# A nanobody against elongation factor Tu

## The starting design and how it sits

The starting design is a nanobody (VHH) that rests its three CDRs on a patch formed mostly by strands of elongation factor Tu from Burkholderiales. All structures and outcomes here are computed rather than measured, so read every effect on binding as a prediction.

Target sequence: MNRSADAEVLLHLVATEMGGKNRPVKSGYRPVYAIREDYWTSTNHDFLDVVEFAPGQIGRAHVWFLSPEVYPKSLWVGREMSVAEGNRVVGKAVVVKVLNPLLVAEKN

Starting design: EVQLQASGGGLVQAGGSLRLSCAASRSLSDFQIMGWYRQAPGKQRELVASIYRSGFTLYPDSVKGRFAISRDNAENTVYLQMNSLKPEDTAVYYCNTVDTDGQQFWGQGTQVTVSS

Structure prediction before any mutation:
Amino acid sequence: MNRSADAEVLLHLVATEMGGKNRPVKSGYRPVYAIREDYWTSTNHDFLDVVEFAPGQIGRAHVWFLSPEVYPKSLWVGREMSVAEGNRVVGKAVVVKVLNPLLVAEKN
Amino acid sequence: EVQLQASGGGLVQAGGSLRLSCAASRSLSDFQIMGWYRQAPGKQRELVASIYRSGFTLYPDSVKGRFAISRDNAENTVYLQMNSLKPEDTAVYYCNTVDTDGQQFWGQGTQVTVSS
């Protein structure tokens, strides 16, 4: 099933994914985001500017969160979320646009 | 519309230190991400350090523990303190800022050369 993206983010990757070195990733990349202090959720990415997203790059992506209904009203423009592969933080994402109304924070 | 002026490069012996400065033409509060990149001849530009509006910092493993990014909001300046320098740190260093819309701005580079 093909649903609309939840958010557009500015993604910044620094560290390598599991099993590899500083290798690029493609759309379909599924790291976890710290959507709450103690809650990491799976995500999926469609990269807007590049076919391959290399470590050290900053670029835009559309993001789908696994279970938006579990963390409603969690996103606002400028929100920073850590990005991890397993237990290792590999980068940061900053919300540029909230596309799923369920996720829009009230103070925006 | 955004001007970034990097300075502080030079020649230093291995094990030495340098501090780079990047003066911005606008308030640093206008930027979501501020950072330093470097590029050695024949290599791709790579991230060296980032500082986010929140104060969160991010470093690749190659410089973690040796380099420190900081900022002075009153002076609209971002700094990179580089300690325990190695010949492999030799590169042109560029400062970079990213605004809340995702637009990037780049400064001119400053050369850092680390001799053995």

Numbering is sequential along each chain and follows no antibody scheme. In the binder's CDR2, Tyr52 hydrogen-bonds to target His12 and lies against Glu80, Lys92 and Val94. Binder Ser54 hydrogen-bonds to target Glu80 through both backbone and side chain, while binder Phe56 and Leu58 rest on target Lys92 and Val14, respectively. Gln32 in CDR1 meets target Val94, Val98 in CDR3 meets target Leu10, and framework Leu47 touches target Gly56.

Each round makes one or more edits to the best design so far, called the incumbent.

## CDR1 and CDR2 on the target's strands

In round 1, the Gln32Tyr variant is predicted to perform better against the target than the starting design. The CDR1 glutamine touches only target Val94, whereas tyrosine also reaches Gly78 and Val96. Its broad ring probably covers this nonpolar patch better than an amide can. Gln32Tyr is carried forward in the new incumbent.

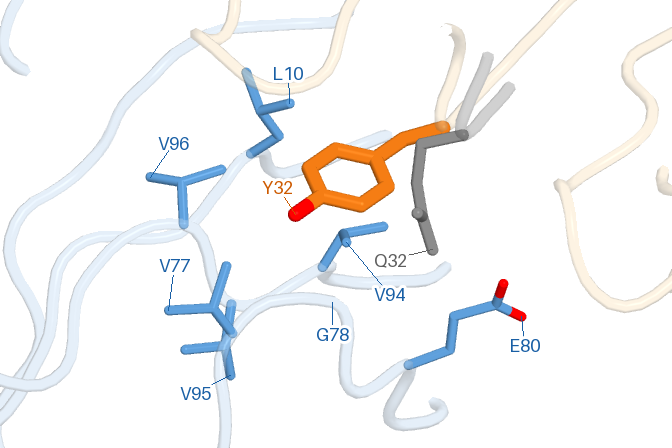
Gln32Tyr, with the old side chain in gray, the new one in orange, and target residues including Gly78, Val94 and Val96 in blue. These views use one predicted model apiece and draw its polar contacts as dashes; the text follows the consensus of the predictions, so the two can differ.

Relative to the incumbent, Tyr32Lys + Tyr52Phe + Leu58Trp in round 2 makes a far poorer predicted binder. The variant has no reliable placement, so only the old contacts offer clues. The edits put a charge beside target Val94 and Val96, remove the hydroxyl available to target His12, and add bulk at target Val14. Any of these could be responsible, and none is kept.

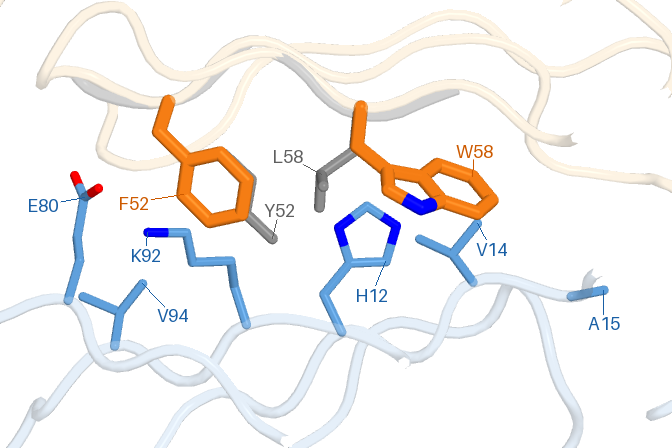
Tyr52Phe + Leu58Trp laid onto the incumbent's pose, near target His12, Val14, Glu80 and Lys92.

For Ser50Asp in round 3, computed affinity shows a steep decline from the incumbent. Ser50 in CDR2 hydrogen-bonds to target His12, and with aspartate no convincing complex emerges. Although aspartate can pair with histidine, this spot may lack the room or the access to water that a carboxylate needs. Serine stays.

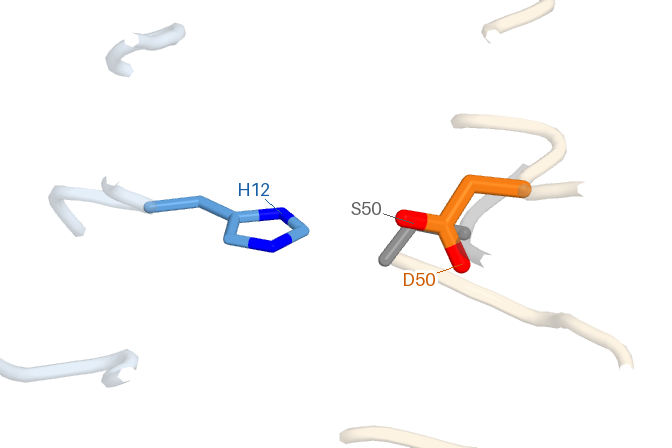
Ser50Asp beside target His12.

## Around target Leu10, His12 and Val94

The modeled complex in round 4 suggests that Asp99Ala leaves binding about where it is. Both side chains at this CDR3 position only graze target Leu10, so the acid appears to contribute little. The incumbent retains Asp99.

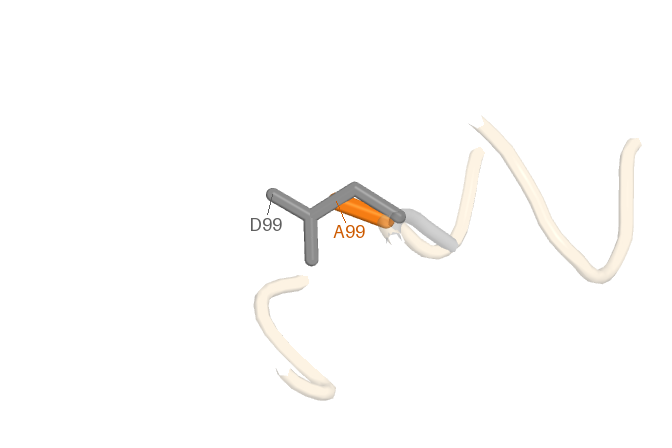
Asp99Ala, with no target residue close enough to be drawn.

With Ser50Thr + Tyr52Ser + Asn96Val in round 5, the complex is expected to weaken greatly. In the incumbent, Ser50 and Tyr52 both hydrogen-bond to target His12, and binder Asn96 brushes target Ile58. The variant cannot be placed with confidence. Losing the ring that lies on target Glu80, Lys92 and Val94 is a plausible cause, but the three edits are not separated. All are dropped.

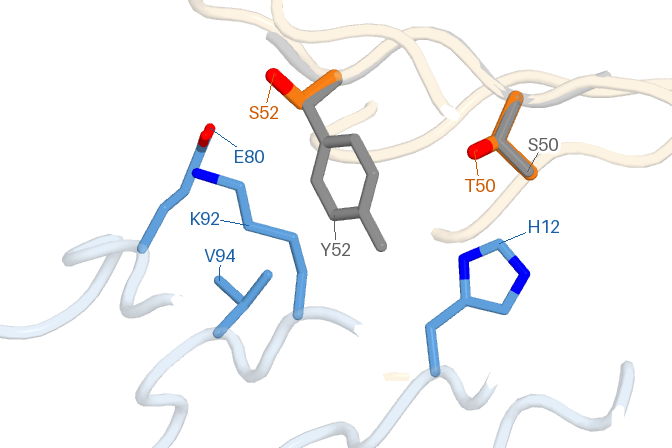
Ser50Thr + Tyr52Ser laid onto the incumbent's pose, with target His12, Glu80, Lys92 and Val94.

In round 6, Tyr32Arg seems strongly unfavorable to predicted binding. Tyrosine covers target Gly78, Val94 and Val96, while the arginine variant finds no dependable pose. A long, positively charged side chain probably suits this nonpolar patch poorly, which would also fit the lysine in round 2. Tyr32 stays.

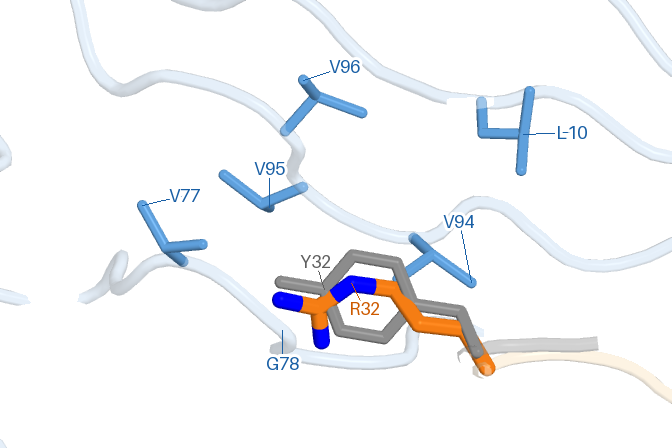
Tyr32Arg among target Leu10, Gly78, Val94 and Val96.

The Ile33Leu + Tyr52Arg + Gly102Asn variant of round 7 is predicted to perform far worse than the incumbent. Before the edits, binder Ile33 sits against target Ile58 and Val94, Tyr52 bonds to target His12, and Gly102 skims target Leu10. The new contacts are uncertain. Arginine would bring positive charge close to target Lys92, though either accompanying edit could also hurt. The incumbent stands.

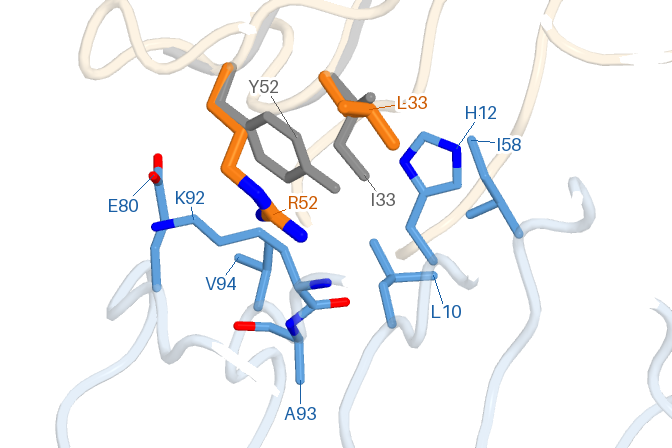
Ile33Leu + Tyr52Arg laid onto the incumbent's pose, near target His12, Ile58, Glu80, Lys92 and Val94.

## Around target Val14, Ile58 and Glu80

Leu58Lys, in round 8, makes the nanobody a much poorer binder in the model. This CDR2 leucine rests on target Val14, and the lysine variant has no well-defined position on the target. Trading a hydrophobic contact for a charge that prefers water is a likely cost. Leucine is retained.

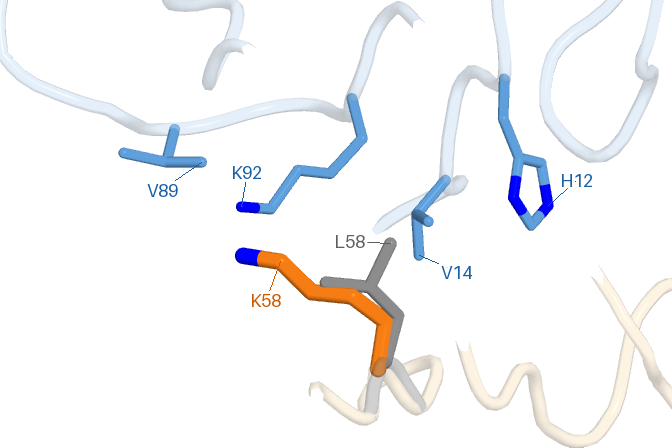
Leu58Lys laid onto the incumbent's pose, with target His12, Val14, Val89 and Lys92.

Round 9 tests Ile33His, and predicted affinity falls far below the incumbent's. Isoleucine in CDR1 contacts target Ile58 and Val94, whereas histidine yields no trustworthy arrangement. A flat, polar ring is presumably a poor match for these aliphatic neighbors. The edit is dropped.

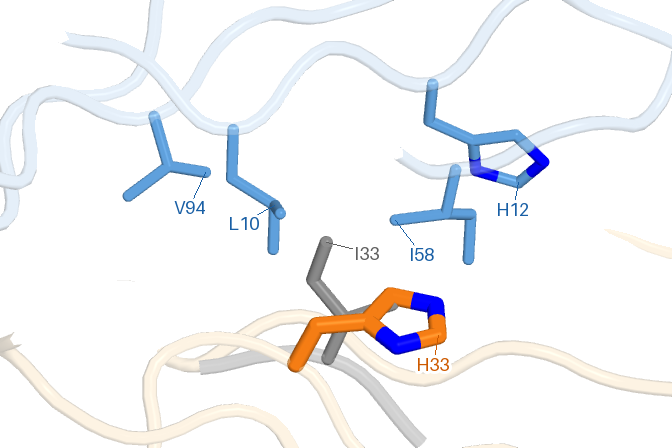
Ile33His among target Leu10, His12, Ile58 and Val94.

In round 10, modeling suggests that Ser54Tyr + Asp99Asn greatly loosens binding. Binder Ser54 holds target Glu80 through backbone and side chain, while Asp99 hardly reaches target Leu10. The variant's pose is unresolved. Since position 99 tolerates alanine, suspicion falls on a bulky tyrosine disrupting the bonds to Glu80, although neither edit is tested alone. Neither is kept.

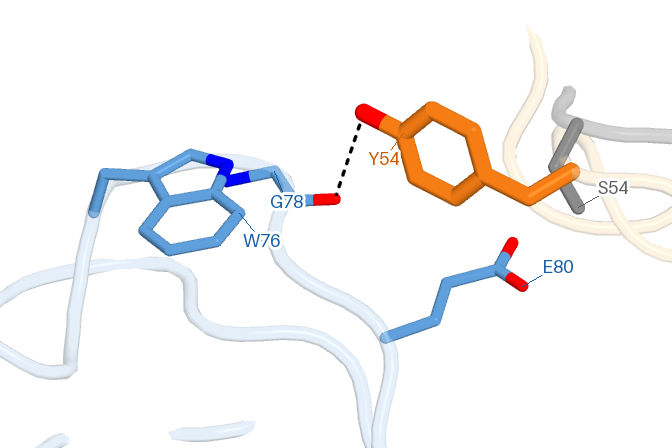
Ser54Tyr near target Trp76, Gly78 and Glu80.

Owing to Ile33Trp + Leu58His + Gln104Val, the modeled complex weakens sharply in round 11. No reliable pose remains, and each edit alters an existing contact. Tryptophan may crowd target Ile58 and Val94, histidine brings polarity to target Val14, and valine lacks the amide with which binder Gln104 bonds to the backbone of target Ile58. Their shares of the loss are unknown, and the incumbent is unchanged.

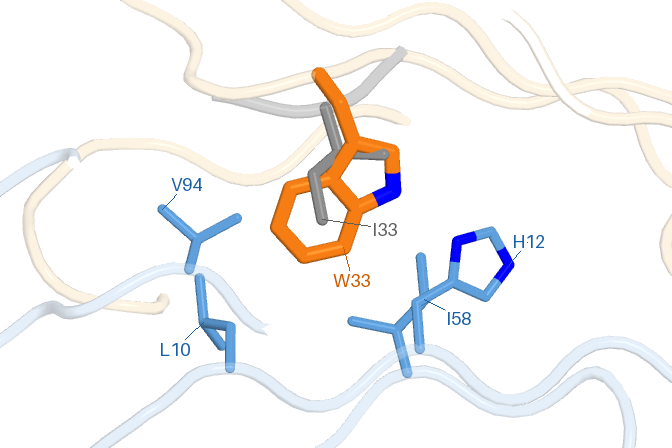
Ile33Trp laid onto the incumbent's pose, with target Leu10, His12, Ile58 and Val94.

## CDR3 and the surrounding contacts

In round 12, Arg53Lys + Thr100Ser appears highly favorable to predicted binding. At CDR2 position 53, lysine only grazes target Glu80, as arginine does. In CDR3, Thr100 has no steady partner, but Ser100 settles against target Val96.

Contacts also move elsewhere. Binder Leu47, Leu58 and Pro60 now meet target Met18, a loop residue, while Leu47 leaves target His12, Leu58 leaves target Val14 and Ile33 leaves target Val94. The gain may come from the nanobody reseating to form a hydrophobic cluster around Met18, but neither edit can be credited alone. Both enter the incumbent.

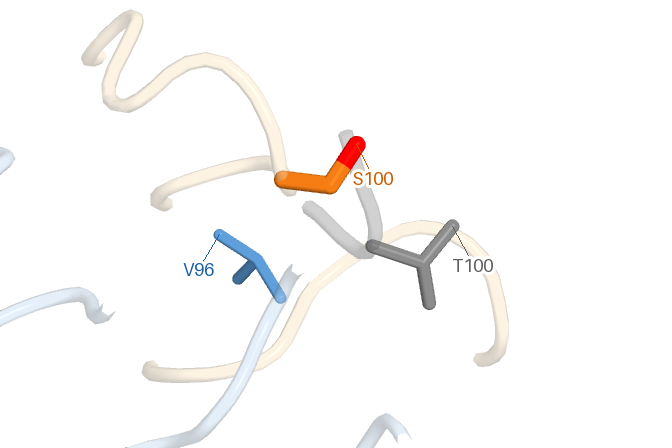
Thr100Ser beside target Val96.

The Met34Pro + Gln103Arg + Gln104His variant in round 13 is predicted to outperform the incumbent. Binder His104 preserves glutamine's hydrogen bond to the backbone of target Ile58 and also leans on that residue. Binder positions 34 and 103 make no lasting target contact before or after.

Elsewhere, binder Ile33 gains contact with target His12 and Val94, Lys53 gains a backbone hydrogen bond to target Glu80, and Tyr32 loses target Gly78. The histidine ring is the most direct explanation, though proline could also help by reshaping CDR1. All three edits are carried forward.

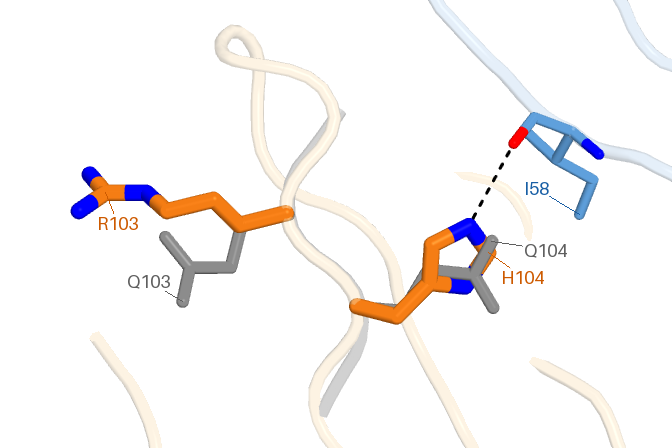
Gln103Arg + Gln104His with target Ile58.

Relative to this incumbent, Tyr59Met + Gly102His in round 14 gives a far poorer predicted binder. Binder position 59 only brushes target Met18 with either side chain. Gly102 lightly touches target Leu10 and Arg60, whereas His102 presses against target Leu10, Asp49, Ile58, Gly59 and Arg60, and hydrogen-bonds to Asp49 and the Ile58 backbone.

Meanwhile, binder Ile33 loses target Val94, and binder Asp101 loses its backbone hydrogen bond to target Arg60. A close approach of like charges, binder Glu46 and target Glu17, also disappears. These contacts do not readily explain so large a decline, though CDR3 may depend on glycine's small size or flexibility. Both edits are dropped.

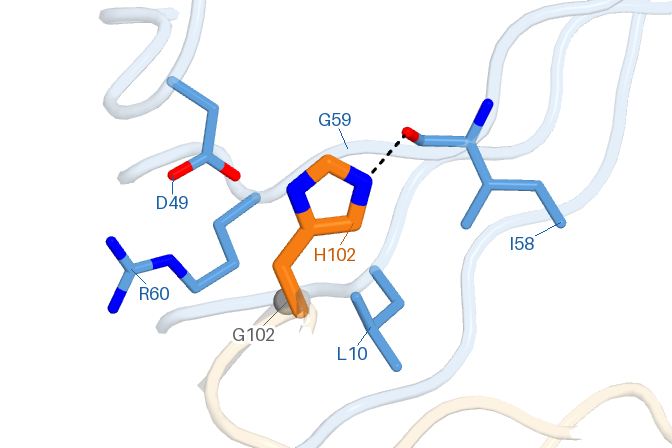
Gly102His among target Leu10, Asp49, Ile58, Gly59 and Arg60.

## CDR2 and CDR3 near target Lys92 and Arg60

For Phe56Glu in round 15, computed affinity shows no real departure from the incumbent. The phenylalanine ring lies on target Lys92, and glutamate replaces that contact with a salt bridge. Binder Glu46 also ceases to sit close to target Glu17. These electrostatic gains may simply offset the lost packing and the cost of stripping water from the charges. Phe56 stays.

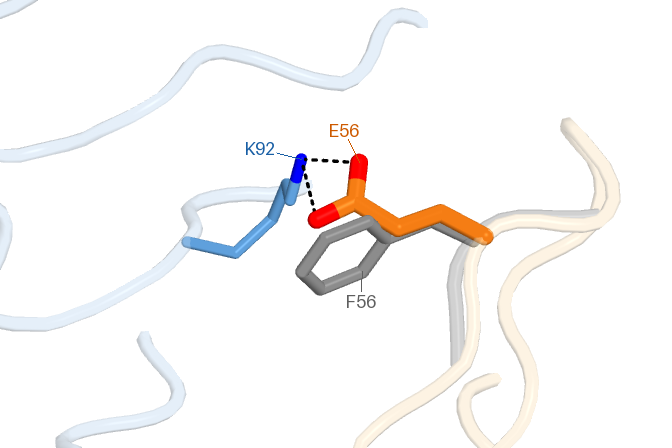
Phe56Glu beside target Lys92.

Modeling in round 16 suggests that Ser100Tyr + Asp101Gly loosens binding severely. Binder Ser100 touches target Val96 and Asp101 makes a backbone hydrogen bond to target Arg60, but the variant has no credible placement. Tyrosine may be too large here, or glycine may leave CDR3 too mobile. Neither is adopted.

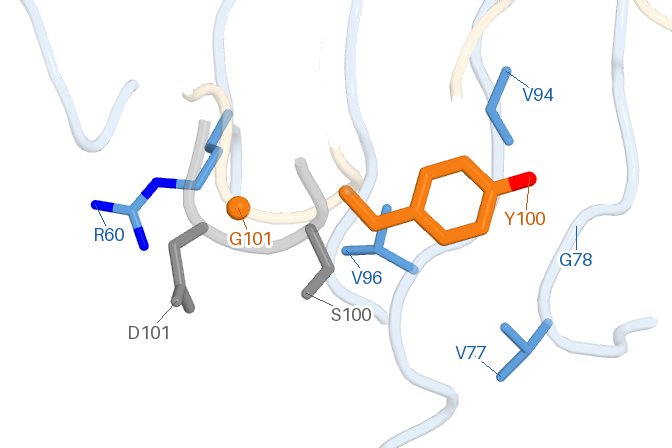
Ser100Tyr + Asp101Gly near target Arg60, Val94 and Val96.

With Tyr52Leu + Asp99Val + His104Ile in round 17, the complex is predicted to become much weaker. Its new contacts cannot be assigned. Aliphatic side chains cannot reproduce the hydrogen bonds from binder Tyr52 to target His12 or from binder His104 to the target Ile58 backbone, which may account for the loss. The incumbent stands.

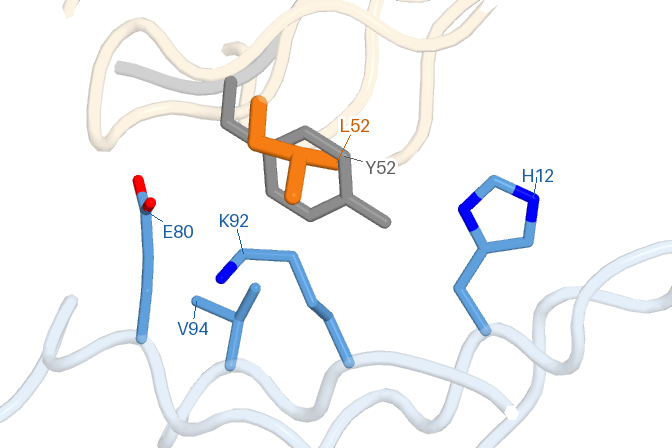
Tyr52Leu laid onto the incumbent's pose, with target His12, Glu80, Lys92 and Val94.

## The whole interface

The best design overall comes from round 13 and carries Gln32Tyr + Met34Pro + Arg53Lys + Thr100Ser + Gln103Arg + Gln104His. It is predicted to bind far better than the starting design, and its interface is modeled with confidence.

Final design: EVQLQASGGGLVQAGGSLRLSCAASRSLSDFYIPGWYRQAPGKQRELVASIYKSGFTLYPDSVKGRFAISRDNAENTVYLQMNSLKPEDTAVYYCNTVDSDGRHFWGQGTQVTVSS

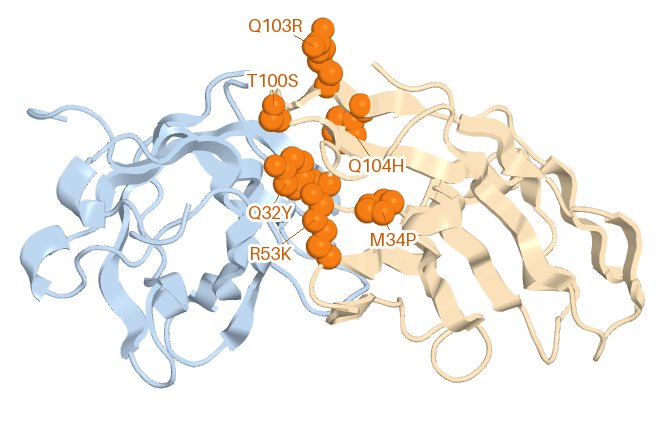
The whole final complex, with the target in pale blue, the binder in pale orange and side chains that differ from the start as orange spheres.

The predictions favor a binder that covers the target's nonpolar strand residues with closely fitting side chains. Tyr32, the only edit shown to help on its own, lies over target Leu10, Val94 and Val96. Aliphatic Ile33 and Val98 both meet target Ile58, while framework Leu47 and Pro60 extend the hydrophobic contact to target Met18.

For hydrogen bonding, the favored designs keep a small, neutral Ser50, a Tyr52 directed at target His12, and a Ser54 directed at target Glu80. Every variant lacking Tyr52 fares far worse, though each carries other edits. In CDR3, the predictions favor small residues at 100 and 102, the backbone bond between Asp101 and target Arg60, and a side chain at 104 that can bond to the target Ile58 backbone, again on evidence from combined edits. There is more latitude at binder position 99, which accepts alanine, and at 56, where either a ring or an acid can meet target Lys92.

The clearest things to avoid in the binder are positive charge at 32 or 58, an acid at 50 and a polar ring at 33. Bulky residues at 54, 100 and 102 are also suspect, since even a variant that gains contacts can lose predicted affinity.